# Residue replacements in a minibinder for a MarR-type protein

The target is an HTH MarR-type domain-containing protein from an unclassified Novosphingobium.

Target sequence: MLEYAPYLFRSIANRLGQADSSYLAQNFGVGLNEWSCIALLALEPNIPATRICDVSGFDKGVISRSINSLETKGLVRGALAPNRSRLRLINLTPDGWRLYHETRAYAREREERLLAGLSKAERVNLTRMLNVVHANMRKSEGS

Starting binder, 76 residues: SEEEEERKRLEEYLESLRMQKIALLELMVEVKKSKGDDYKLMINFLDMTPEEAYNKLQEKLDYNERMIKIVKKKLS

Structure prediction before any mutation:
């Protein structure tokens, strides 16, 4: 009863968020939630806000505010899908892509610091276990 | 003017589509060449097999190429 994994997840996420927020605000003028949307859109372009919510786990209000702010900053744009005029698909602008590329070195360095002391095999196993936990969370949300 | 603003938006979109294409091609190479577990570091595809992820990326690439053609035609 001394271990409680959800507490560890929360503590790690909060600490990462504080470090990332300071760097992103100082160097790029974006918040952490905004940067998360940028990173997700770089991995999966041309998606609706609902897909961003699904992948990120953030609620619609947080994502909506982040996307609106990014649009004002010229980092993302929404466009209507051809043949589906009511579905708005979101993409990075060229400035959004440049910001994503500029932050990749920081993102890789942060991950290396986080996983320092873990072997390659341990990192693979960690990802596998986190995918299982993530899938369990999504099943509970779908019910 | 509205026409100049629409042309600027289309030019921005075309540039974004080209950058998007490069990113999609890079991801597809990584998924295909990964030794299984590496591709699962991409949070957007956690619920997918490597084959499913590759097919989804191919779908995105097909759409991207179609949009590039459409936008180029509008700008011509």

Binder helix 1 lies across target L43, P45, P94 and W97, a largely nonpolar surface. Helix 2 meets target L40, E44 and V55 and extends to T127, H134 and R138, while helix 3 reaches the target loops carrying N46 and P82. All structures and binding effects here are computed, and only experiments could confirm them.

Each candidate is made from and compared with the working design, the best so far.

## L24V

With L24V, predicted affinity falls sharply. In helix 1, L24 rests against target P45. Valine is shorter and less suited to helices, so it may fail to fill this space.

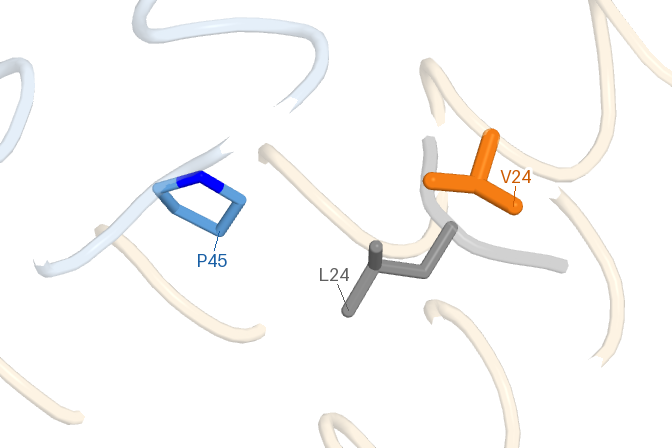
L24V beside target P45, with the old side chain gray, the new one orange and target residues blue. In every panel, a dashed line is a polar contact in that particular model; the text follows the consensus of the predictions, so the two can differ.

## M19E + N44F

The pair M19E + N44F is strongly disfavored by the calculation. Binder M19 covers target P94 and W97, while binder N44 hydrogen-bonds to target E44 and the L40 backbone. Glutamate brings charge to a nonpolar patch, and phenylalanine cannot make those bonds. Either could be responsible.

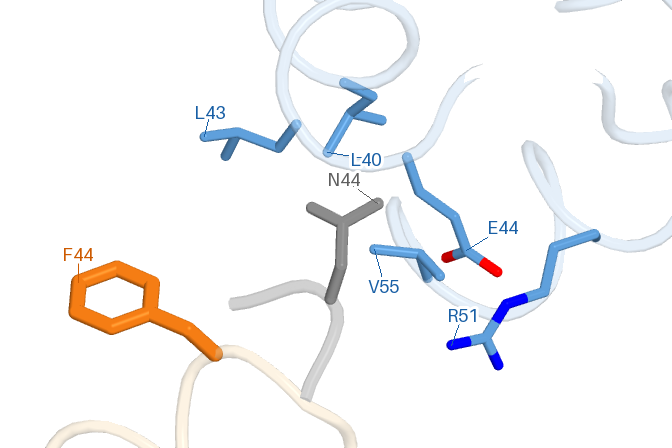
N44F overlaid on the earlier pose, near target L40, L43 and E44.

## L46F

L46F makes this candidate much less likely to bind, by the model. L46, in helix 2, lies against target H134. A rigid ring may fit poorly here, but no reliable binding arrangement emerges to show why.

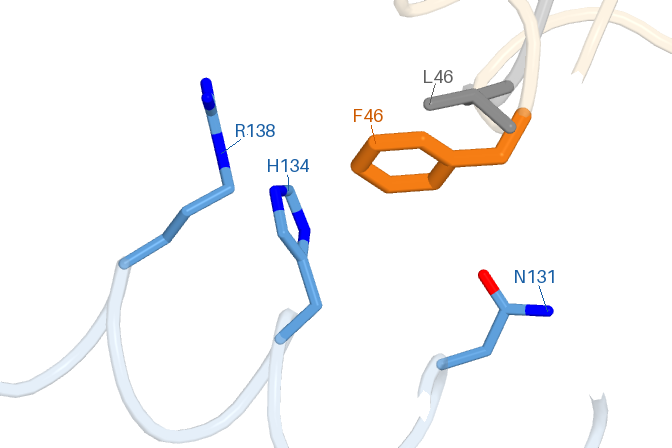
L46F with target N131, H134 and R138.

## K60E

K60E is predicted to be highly deleterious. From helix 3, lysine donates hydrogen bonds to the backbone of target P45 and N46. Glutamate cannot do so, and nearby target E44 may repel it.

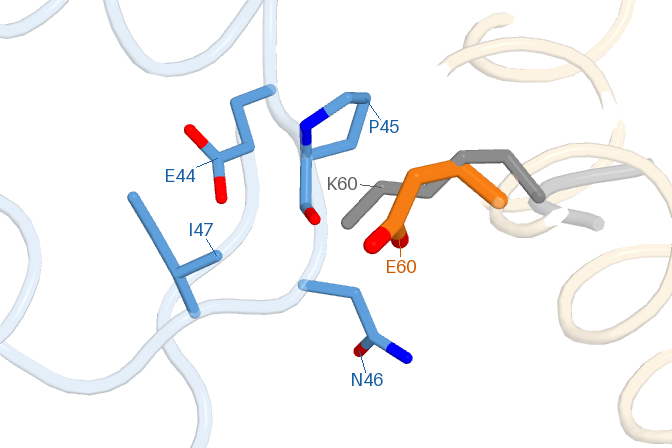
K60E beside target E44, P45 and N46.

## E12L + L27G

Predicted affinity drops steeply with E12L + L27G. Both replacements affect helix 1: leucine gives up a salt bridge to target R77, and glycine removes the side chain touching target L43. Glycine may also loosen the helix, though the effects cannot be separated.

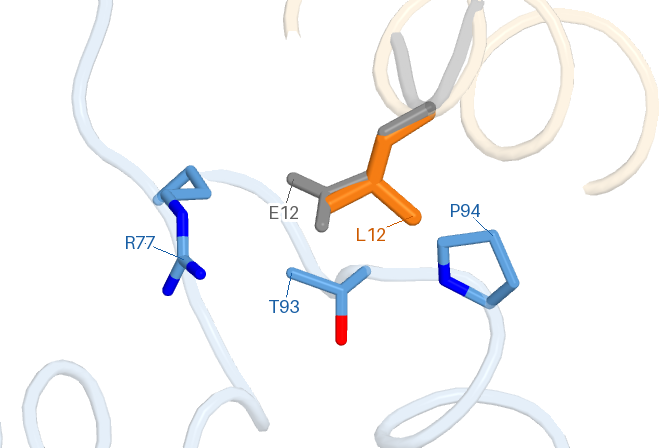
E12L overlaid on the earlier pose, near target R77, T93 and P94.

## D47L + K60V

The calculation disfavors D47L + K60V. Binder loop position 47 trades a salt bridge with target R138 for contact with H134. Valine at binder position 60 loses lysine's hydrogen bonds and only grazes target L43. The binder shifts, and new salt bridges from its E30 and D38 apparently fail to offset these losses and others at its E12 and E15.

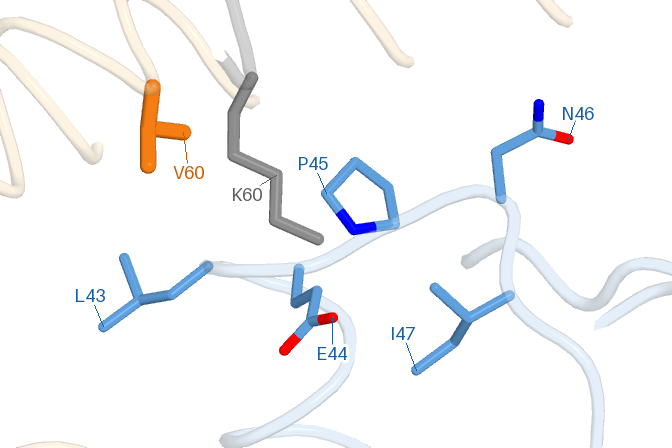
K60V with target L43, P45 and N46.

## E12Y + N44R

By the model, E12Y + N44R is far less likely to bind. Tyrosine cannot keep the salt bridge to target R77. Arginine may be too long to reproduce asparagine's hydrogen bonds, and it brings positive charge near target R51.

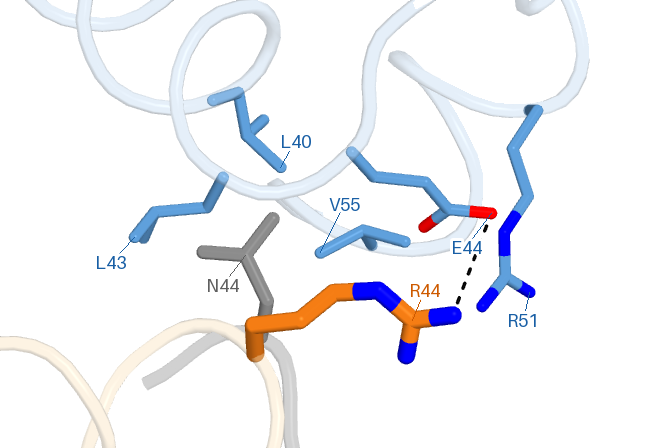
N44R among target L40, E44 and R51.

## N44R + Y63M

N44R + Y63M is also predicted to be severely deleterious. Methionine removes the helix 3 ring that leans on target N46. N44R is a plausible cause of both this loss and the previous one, but neither candidate isolates it.

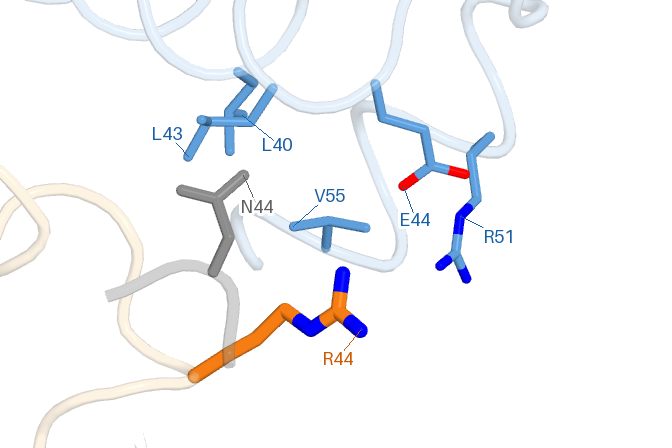
N44R with target L43, E44 and V55.

## L46R

L46R is predicted to be about neutral and is not kept. Arginine preserves contact with target H134, probably through its long hydrocarbon stem, and binder S16 gains contact with target P94. The like charge of nearby target R138 may cancel any benefit.

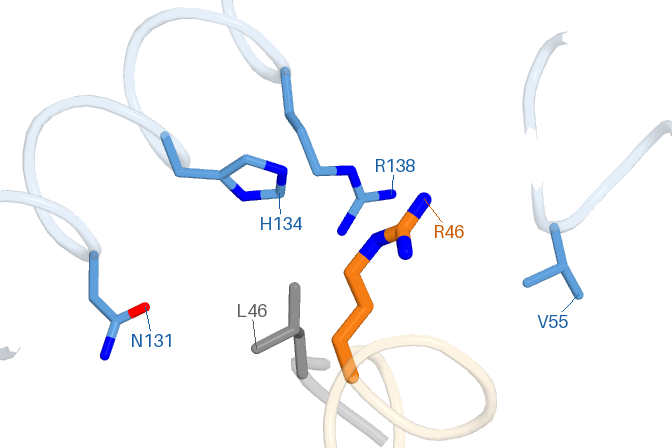
L46R near target H134 and R138.

## I43Y

I43Y causes a large fall in predicted affinity. In helix 2, isoleucine sits against target V55, which tyrosine scarcely contacts. The binder moves, its E30 gaining a salt bridge to target R108 while its E12 loses target R77, T93 and P94. Extra bulk seems to disturb the wider interface.

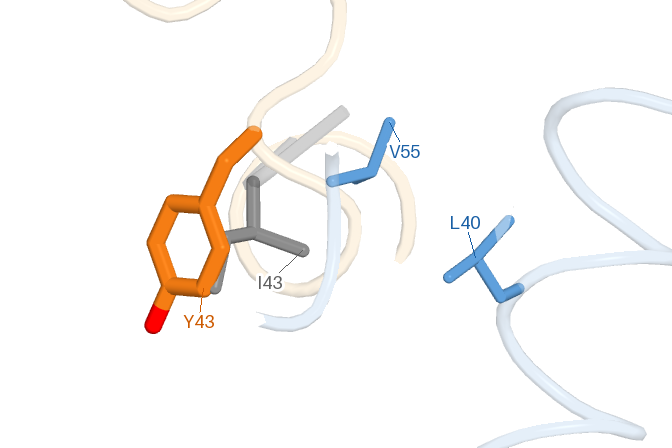
I43Y beside target L40 and V55.

## L41A

The calculation strongly disfavors L41A. L41 in helix 2 touches target T127, and alanine is probably too small to maintain that packing.

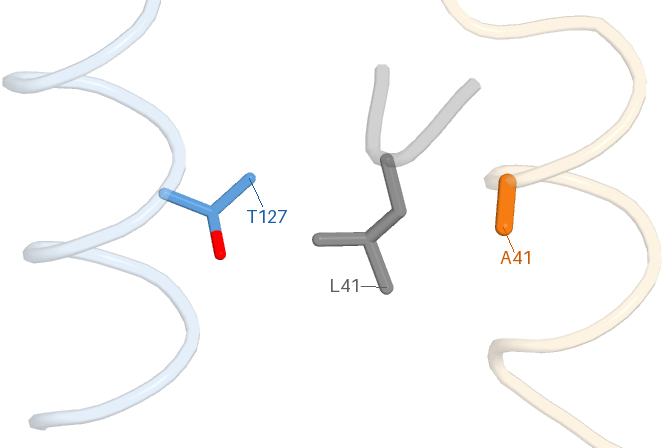
L41A with target T127.

## S16D + L46K

With S16D + L46K, binding is much less likely, by the model. Binder S16 hydrogen-bonds to the backbone of target L92, where a charged aspartate may fit badly. Lysine replaces the leucine against target H134. Since arginine is tolerated there, suspicion leans toward S16D, without proof.

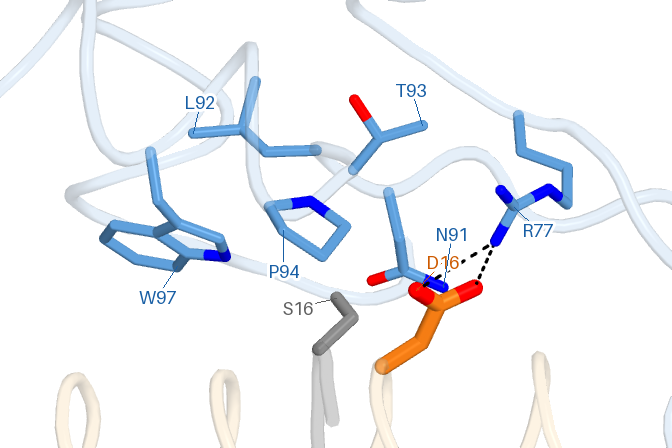
S16D near target L92, T93 and P94.

## A23H

A23H is predicted to be beneficial and succeeds the starting sequence as the working design. In helix 1, alanine contacts only target W97. Histidine keeps that contact, reaches target A42 and Y100, and hydrogen-bonds to Y100. Its polar ring appears to fill unused space while finding a bonding partner.

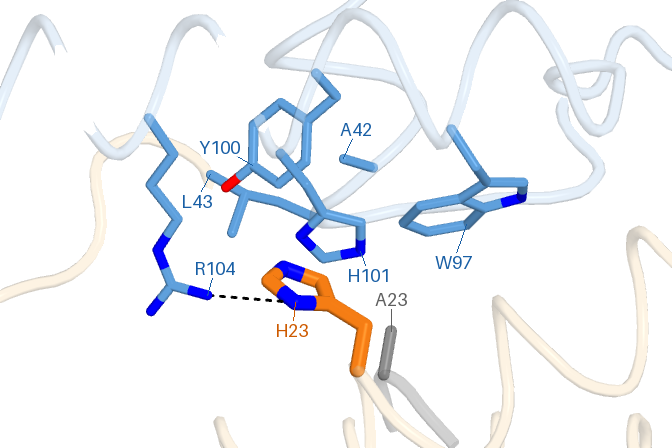
A23H among target A42, W97 and Y100.

## E15I + L46F

Predicted affinity rises with E15I + L46F, and both join A23H in the working design. Binder I15 retains contact with target P94 but gives up the salt bridge to R98. Binder L46 by now only brushes target N131, H134 and R138, whereas F46 nestles against target L40, L43, E44 and V55, a mostly hydrophobic patch suited to its ring.

The binder shifts too. Its D37 forms a salt bridge with target R108, and its D38 bonds to target Y100 and R104, while its N44 loses packing with target L43 and a hydrogen bond to E44. L46F alone is strongly disfavored in the starting design, so its effect probably depends on H23, I15 or both.

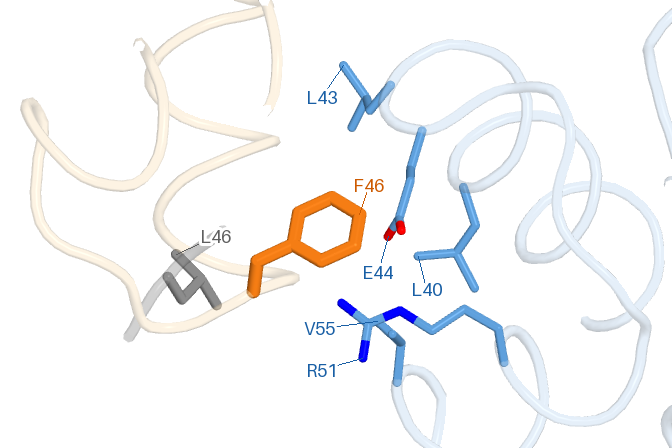
L46F near target L40, L43, E44 and V55, with the old binder overlaid on the new pose.

## Q20N

Q20N is heavily disfavored by the calculation. From helix 1, Q20 contacts target P45 and W97 and hydrogen-bonds to N46 and N91. Asparagine offers the same amide on a chain one carbon shorter, which suggests that reach matters.

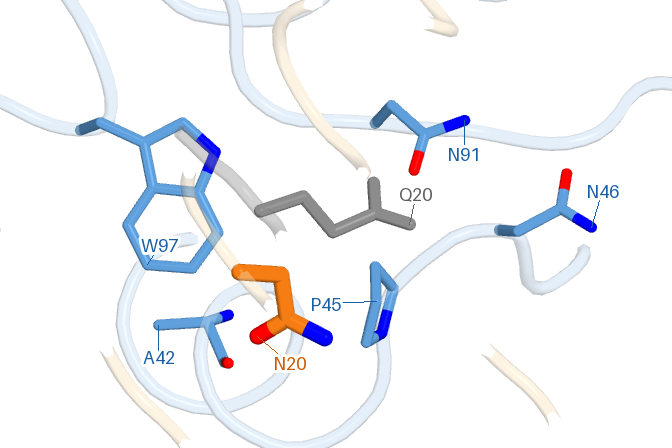
Q20N with target P45, N46, N91 and W97.

## L41F + Y63M

L41F + Y63M lowers predicted affinity greatly. Binder L41 now touches target L43, as does phenylalanine. Binder Y63 lies against target N46 and L89, but methionine keeps only a glancing contact with N46. Binder Q20 also loses its bond to target N46, and binder M42 and F45 lose some packing. Either replacement could cause these wider disturbances.

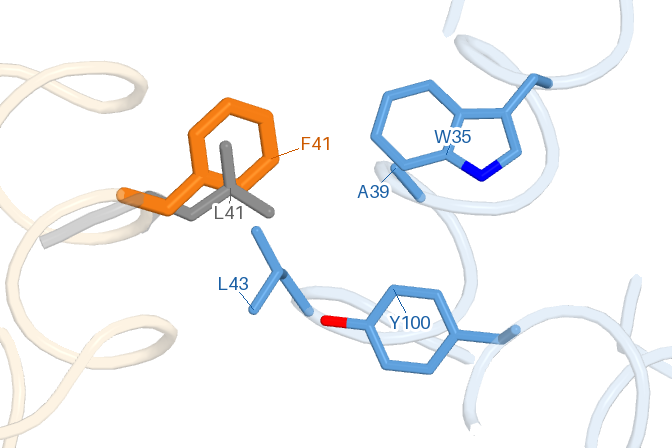
L41F near target A39, L43 and Y100.

## What the target wants from a binder

The best design is A23H + E15I + L46F. Its interface is confidently modelled, and its predicted affinity is far above that of the start.

Final sequence: SEEEEERKRLEEYLISLRMQKIHLLELMVEVKKSKGDDYKLMINFFDMTPEEAYNKLQEKLDYNERMIKIVKKKLS

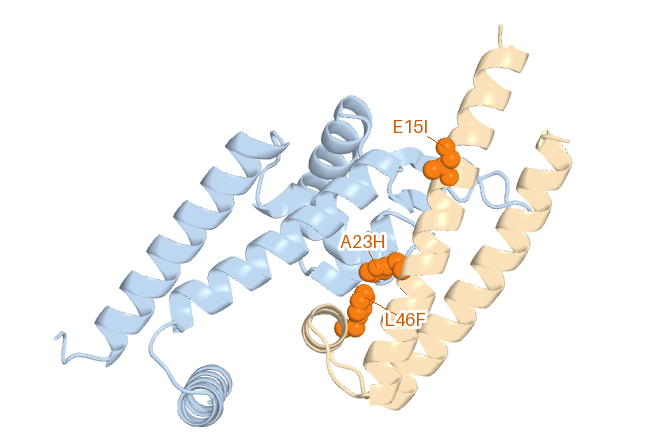
The final complex, with the target pale blue, the binder pale orange and the replaced side chains as orange spheres.

On binder helix 1, the predictions favor hydrophobic I15, M19, L24 and L27 along target P94, W97, P45 and L43. Among them sit polar binder residues of suitable reach: acidic E12, small S16, the long amide of Q20 and the ring of H23, which now hydrogen-bonds to the target A42 backbone.

On helix 2, the favored arrangement clusters nonpolar L41, M42, F45 and F46 around target L43, with binder D37 and D38 facing target arginines. Helix 3 supplies a hydrogen-bond donor at K60 and an aromatic ring at Y63 for the target's N46 loop.

The predictions argue against shortening binder positions 20, 24 or 41, placing tyrosine at 43, or reversing the charge at 60. Evidence against replacing binder E12, S16, M19, L27, N44 and Y63 is less certain because it comes only from pairs. As position 46 shows, a predicted preference can change with the surrounding sequence and the binder's placement.